The target was a bacterial YCII-related domain-containing protein.

Target sequence: MRVMVIVKATADSEAGLMPAPDLVAAMGRFNEDLAAAGLLLAGEGVQPSSKGVRIAFDGPARSLAQGPFFPSEDLLAGFWLWQVKDLDEAVAWARRCPNPMPGPSVIEIRPLYEEADFA

Starting nanobody, numbered sequentially: QVQLVQSGGGLVQAGGSLRLSCAASVRIPLDYLMGWYRQAPGKQRELVADIAGVSNTNYADSGKGRFTISRDNAKNTVYLQMNRLKPEDTAVYYCHALGSMFRSERAWGQGTQVTVSS

Modelled complex:
Amino acid sequence: MRVMVIVKATADSEAGLMPAPDLVAAMGRFNEDLAAAGLLLAGEGVQPSSKGVRIAFDGPARSLAQGPFFPSEDLLAGFWLWQVKDLDEAVAWARRCPNPMPGPSVIEIRPLYEEADFA
Amino acid sequence: QVQLVQSGGGLVQAGGSLRLSCAASVRIPLDYLMGWYRQAPGKQRELVADIAGVSNTNYADSGKGRFTISRDNAKNTVYLQMNRLKPEDTAVYYCHALGSMFRSERAWGQGTQVTVSS
């Protein structure tokens, strides 16, 4: 199964605070472990929501809202796509992840739809 | 693919200075960790300095106060200014790029010899 693994934003990441060298290095080692295990499909950091736009759909209406957006914990700072056996494996790997933020943070794991889910 | 091309090494007297340069083949995002490592004969490769973003730096004790890492994003280039060089600084110096918080991408420069004579 594939899972999207989401690092939720914080006030610091939304303010544009860049990760420190030691944190990038620790995350690099974790990503190398993911890749060596064959489960790292993709991953990217995303810019603060102040760089983003929302398009709201309501019937024929299309309205634009320029960021920033709130609250931060409903936003993402980055994500991975992993190929895992099951959700338990994804959780086990996520528990090994260094804290990706300088303070309290959340990783959210969301399974992707697969063909088997439609049978 | 990031390819890293180094320049600026050579032979220098103790107490002298050198500036190492490392140019990337493509624009490197600011969330990449850029750095310098060195390897002396018979020793393991060791971190000298690294930089995240424009100014978030980290220095190994061996060069702290003498070495300065900097990054010019307009030129896709990272520099290591080495001052008050000692014979113990003699090594091959390697530029290093590590991808963002979410990627396993890693690249090394070709290496440049720094030799500090007494």

All structures and binding effects described here were predicted by computation, and none was measured.

Relative to the starting design, F102W and R103Y made the nanobody a far poorer predicted binder. In CDR3, F102 had nestled against target V7, G43 through G45 and G78 through W80, with its backbone hydrogen-bonded to W80. Binder R103 had formed a salt bridge with target E44. Tryptophan may have been too bulky, and tyrosine lacked the charge for that bridge, but the design could not be placed reliably enough to tell which mattered.

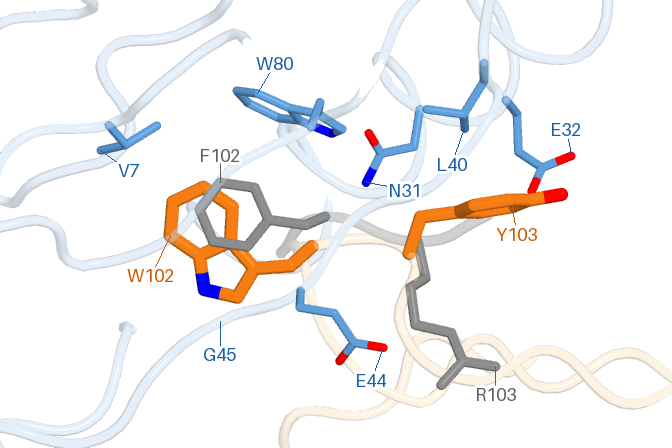
F102W and R103Y near target N31, E44 and W80, with old side chains in gray, new ones in orange and target residues in blue. Throughout, dashed lines are the polar contacts of just the one model drawn; some don't hold up in repeat predictions, and the text doesn't count them.

T57L with F102R was expected to weaken binding severely. T57, in CDR2, had only grazed target P21. No dependable binding mode emerged, but a plausible cause was the exchange of an aromatic ring for a charged side chain, which is costly to bury beside target V7 and W80.

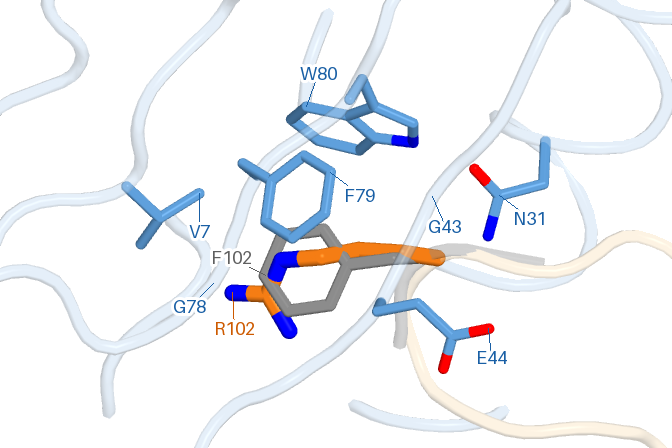
F102R with target V7, E44, F79 and W80.

Modeling suggested that, upon N58W and S104L, the binder lost much of its affinity. N58 in CDR2 had rested against target P21, and S104 in CDR3 against the helical target residues N31 and E32. Both substitutions put larger hydrophobic groups in place of small polar ones. Crowding was conceivable, although the resulting complex was too uncertain to show it.

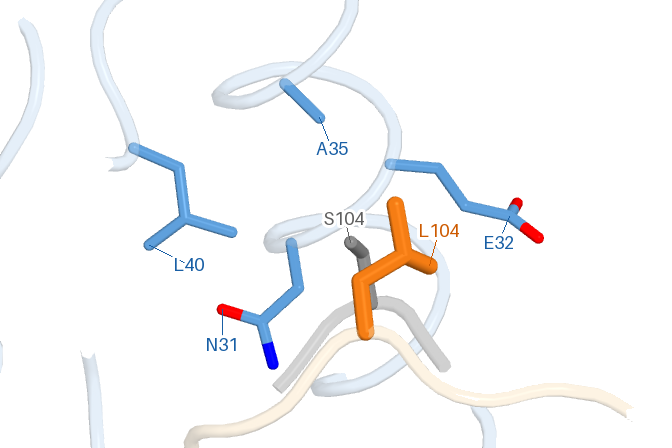
S104L with target N31, E32, A35 and L40.

The model indicated that L30M and M101V weakened the interface. Binder position 30, in CDR1, merely brushed target M18 before and after. In CDR3, M101 had reached across target P19, L23, V24, M27 and P100. Valine retained P19, M27 and a backbone hydrogen bond to target N31 but lost the rest, suggesting that this hydrophobic patch needed methionine's length and flexibility.

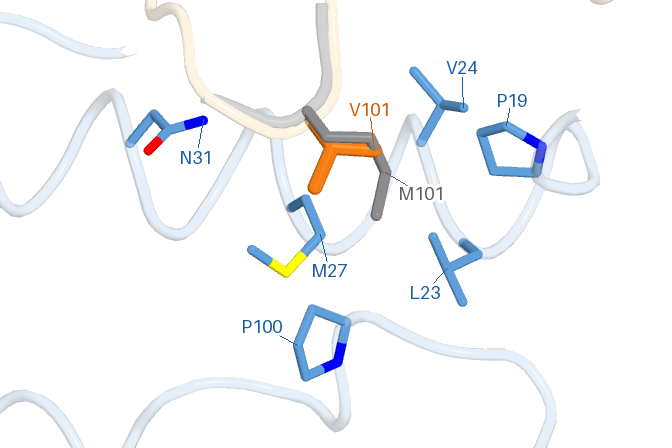
M101V with target P19, L23, V24, M27 and P100.

Against the running best, still the starting design, L33I and F102K yielded a much poorer predicted binder. L33 in CDR1 had covered target P21, V24 and A25, and isoleucine offered similar chemistry in a different shape. Lysine, like arginine earlier, replaced the ring at binder position 102 with a charge. That seemed the likelier problem, though no credible placement was found to support it.

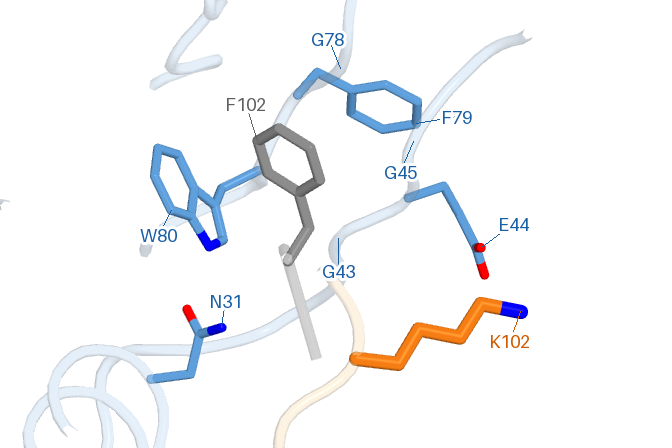
F102K laid onto the earlier design's pose, with target E44, F79 and W80.

L98Q with S104N was expected to improve binding. In CDR3, L98 had simply leaned on target G28, whereas glutamine hydrogen-bonded to the backbone of target V24. N104 kept serine's contacts with target N31 and E32 and extended to A35. Medium-sized amides apparently suited this partly polar helical surface, though either could have supplied the gain. Both were carried forward in the new running best.

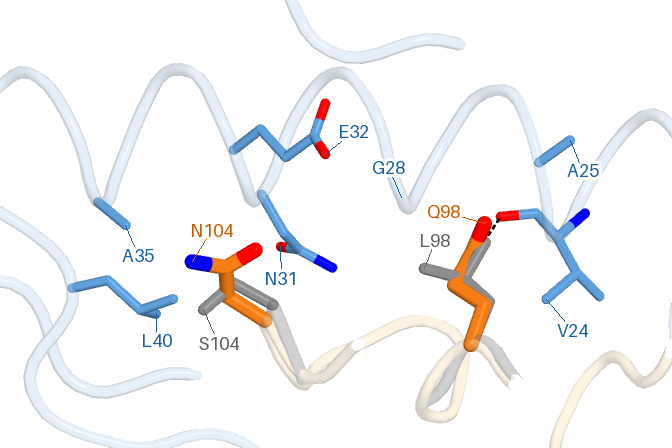
L98Q and S104N with target V24, G28, N31, E32 and A35.

According to the modeling, the binder lost considerable affinity upon L30F and F102V. Binder F30 and D31 gained contact with target M18, and binder N104 traded target A35 for L40. V102, however, lost target V7, G45 and G78, along with the backbone hydrogen bond to W80. Hydrophobicity alone seemed insufficient here, probably because valine could not fill the space of a ring.

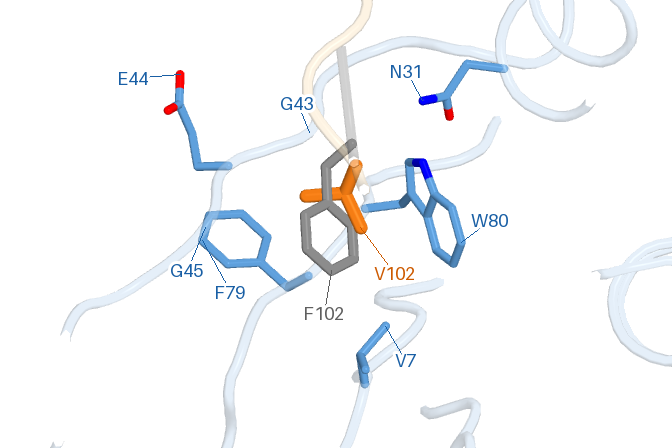
F102V with target V7, G45, F79 and W80.

The model had D50L and M101V greatly weakening the interface. In CDR2, L50 met target P21 more fully than aspartate had, but binder L33 and A52 both lost P21, and L33 also lost A25. V101 again covered less than methionine, giving up target P19, L23 and P100. New contacts nearby, from binder F102 to target M27 and P100 and from binder S100 to the target's G45 backbone, apparently did not compensate.

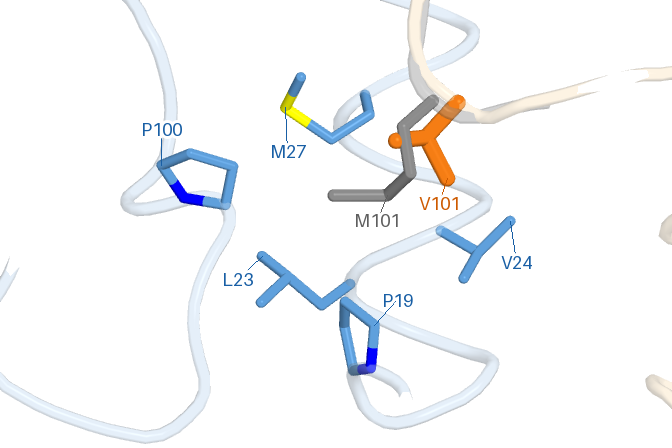
M101V with target P19, L23, V24, M27 and P100.

Relative to the running best, L33D and R103T made the nanobody a far poorer binder in the prediction. Aspartate put a charge where leucine had met nonpolar target P21, V24 and A25, while threonine gave up the salt bridge to target E44. Either could have been damaging, and the binder's position was left unresolved.

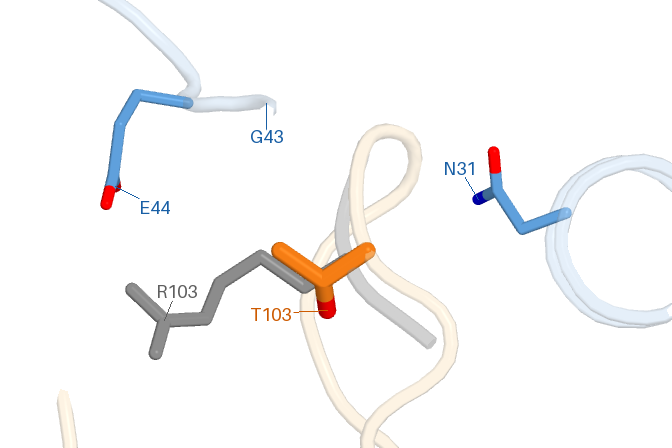
R103T with target N31, G43 and E44.

A52I and N56R were expected to strengthen binding. Both original CDR2 residues had contacted only target P21. I52 spread over target M18, P19, P21 and V24, while R56 lay along P19, A20 and P21 and hydrogen-bonded to the target's M18 backbone. This largely nonpolar loop seemed to reward longer side chains, with arginine offering both a hydrocarbon stem and a hydrogen-bonding tip. The pair joined the running best.

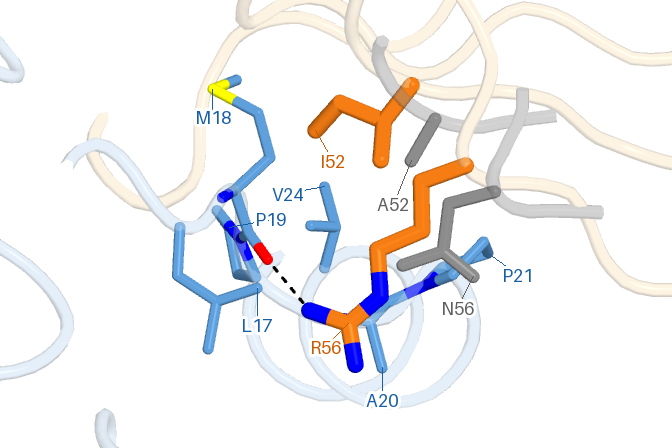
A52I and N56R with target M18, P19, A20, P21 and V24.

Modeling suggested that, with I52M and F102I, the binder suffered a large loss of affinity. Methionine replaced the branched side chain fitted against the target's M18 to P21 loop, and isoleucine removed the ring beside target W80. The model settled on no trustworthy arrangement, but the result echoed F102V in suggesting that branched aliphatic residues were poor stand-ins for that ring.

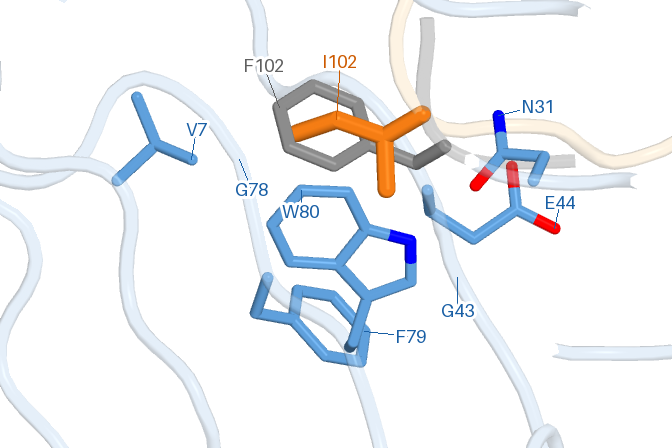
F102I with target V7, E44, F79 and W80.

The model indicated that L30Y and R103L weakened the interface. Y30 remained at the fringe of target M18, although binder R56 gained contact with that residue. L103 only skimmed target N31, G43 and E44, losing both the salt bridge to E44 and a backbone hydrogen bond to N31. The loss of these polar interactions was the most evident explanation.

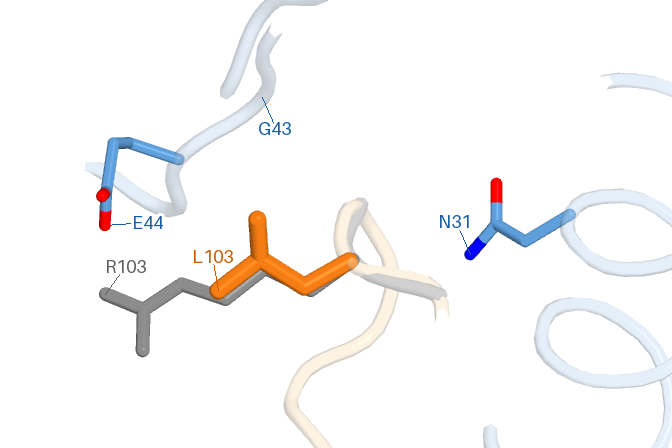
R103L with target N31, G43 and E44.

Compared with the running best, R56F and R103P produced a much poorer predicted binder. Phenylalanine could not reproduce arginine's hydrogen bond to the target's M18 backbone. Proline removed the charge facing target E44 and may also have distorted CDR3, since it restricts the backbone and lacks an amide hydrogen. With no reliable complex to inspect, these remained chemical inferences.

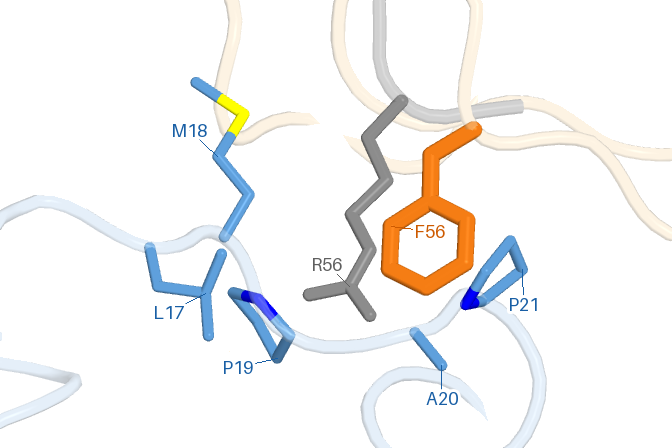
R56F with target M18, P19, A20 and P21.

S100G with F102Y was expected to improve binding. Binder position 100 stayed marginal to the interface. Y102 preserved the backbone hydrogen bond to target W80 and all of phenylalanine's contacts except F79, while binder Q98 settled closer against target V24. Tyrosine kept the six-membered ring that the earlier replacements lacked as their sole ring, and glycine may have relaxed the loop, but the contacts did not clearly explain the gain. Both substitutions entered the running best.

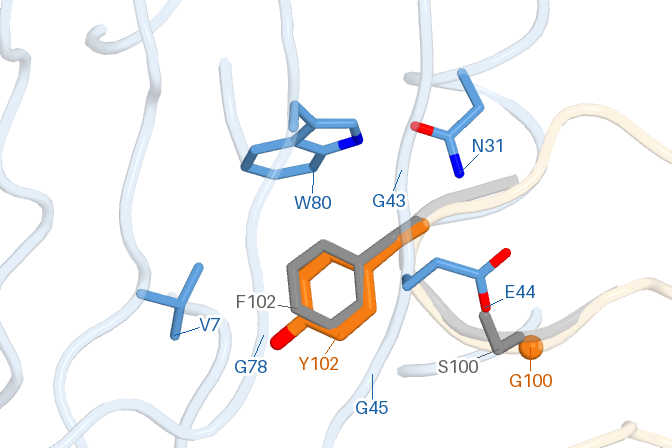
S100G and F102Y with target V7, N31, E44, G45 and W80.

In the modeling, the binder lost affinity upon L30K and Q98Y. K30 hardly engaged target M18. Y98 touched target G28 and hydrogen-bonded to N31, but abandoned glutamine's contact and hydrogen bond with V24. Binder I52, R56 and N104 also lost target V24, P21 and A35, respectively. The larger ring may have nudged the binder away from the helix, costing more than its new bond returned.

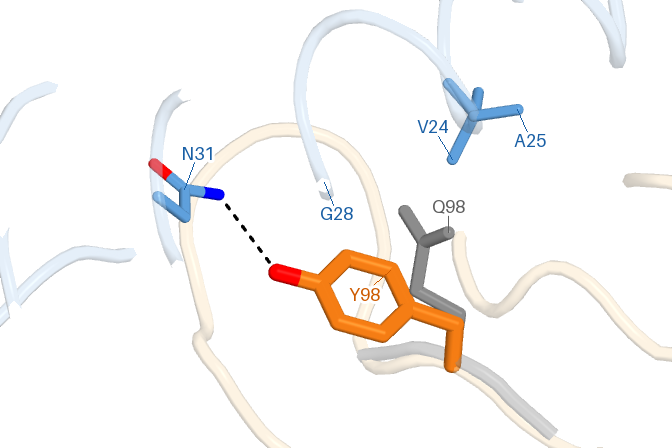
Q98Y with target V24, A25, G28 and N31.

The model showed N58I and N104A weakening the interface. I58 kept target P21 and added D22, an acidic residue poorly matched to a hydrocarbon. A104 contacted target N31 and E32 but no longer reached A35. Binder I52 also lost target P19, and binder Q98 loosened against V24. Both asparagines may have helped seat the binder, but their contributions could not be separated.

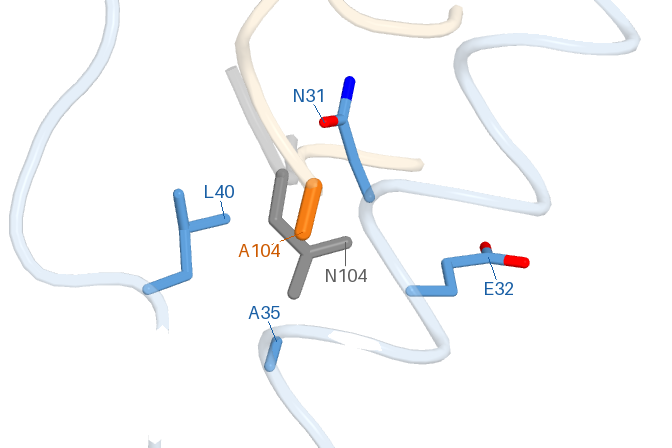
N104A with target N31, E32, A35 and L40.

The best design overall carried A52I, N56R, L98Q, S100G, F102Y and S104N. It was predicted to bind far better than the starting nanobody, with a confidently modeled interface.

Final sequence: QVQLVQSGGGLVQAGGSLRLSCAASVRIPLDYLMGWYRQAPGKQRELVADIIGVSRTNYADSGKGRFTISRDNAKNTVYLQMNRLKPEDTAVYYCHAQGGMYRNERAWGQGTQVTVSS

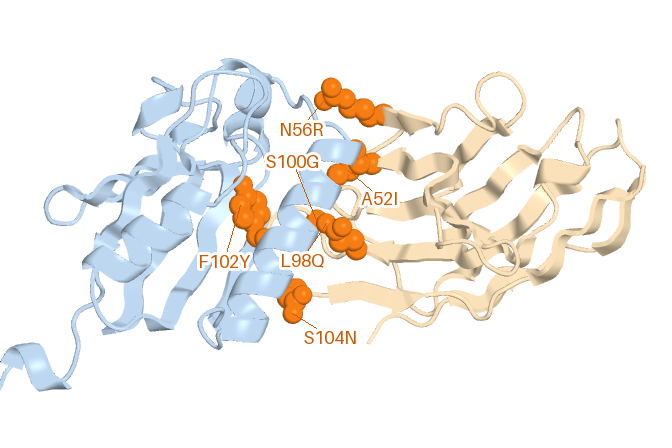
The final complex, with the target in pale blue, the binder in pale orange and side chains that differ from the start as orange spheres.

For this target, the predictions favored an interface centered on CDR3, with the caveat that every substitution was tested in a pair. Binder position 102 did best with phenylalanine or tyrosine against target V7, G43 through G45, G78 and W80. Position 101 favored a long, flexible methionine over the patch around target L23 and M27. The binder's R103 and R106 paired with target E44 and E32, although R106 was never varied. Along the helix, amides suited binder positions 98 and 104, with glutamine bonding to the target's V24 backbone and asparagine reaching A35. Glycine was accommodated at binder position 100.

Around target P21, the predictions favored leucine at binder position 33, isoleucine at 52, arginine at 56 and asparagine at 58, combining nonpolar coverage with a hydrogen bond to the target's M18 backbone. They disfavored designs that put a charged, aliphatic or oversized residue at binder position 102, shortened M101, removed the charge of R103 or placed aspartate at 33. No design that altered the binder's peripheral L30 was predicted to bind better.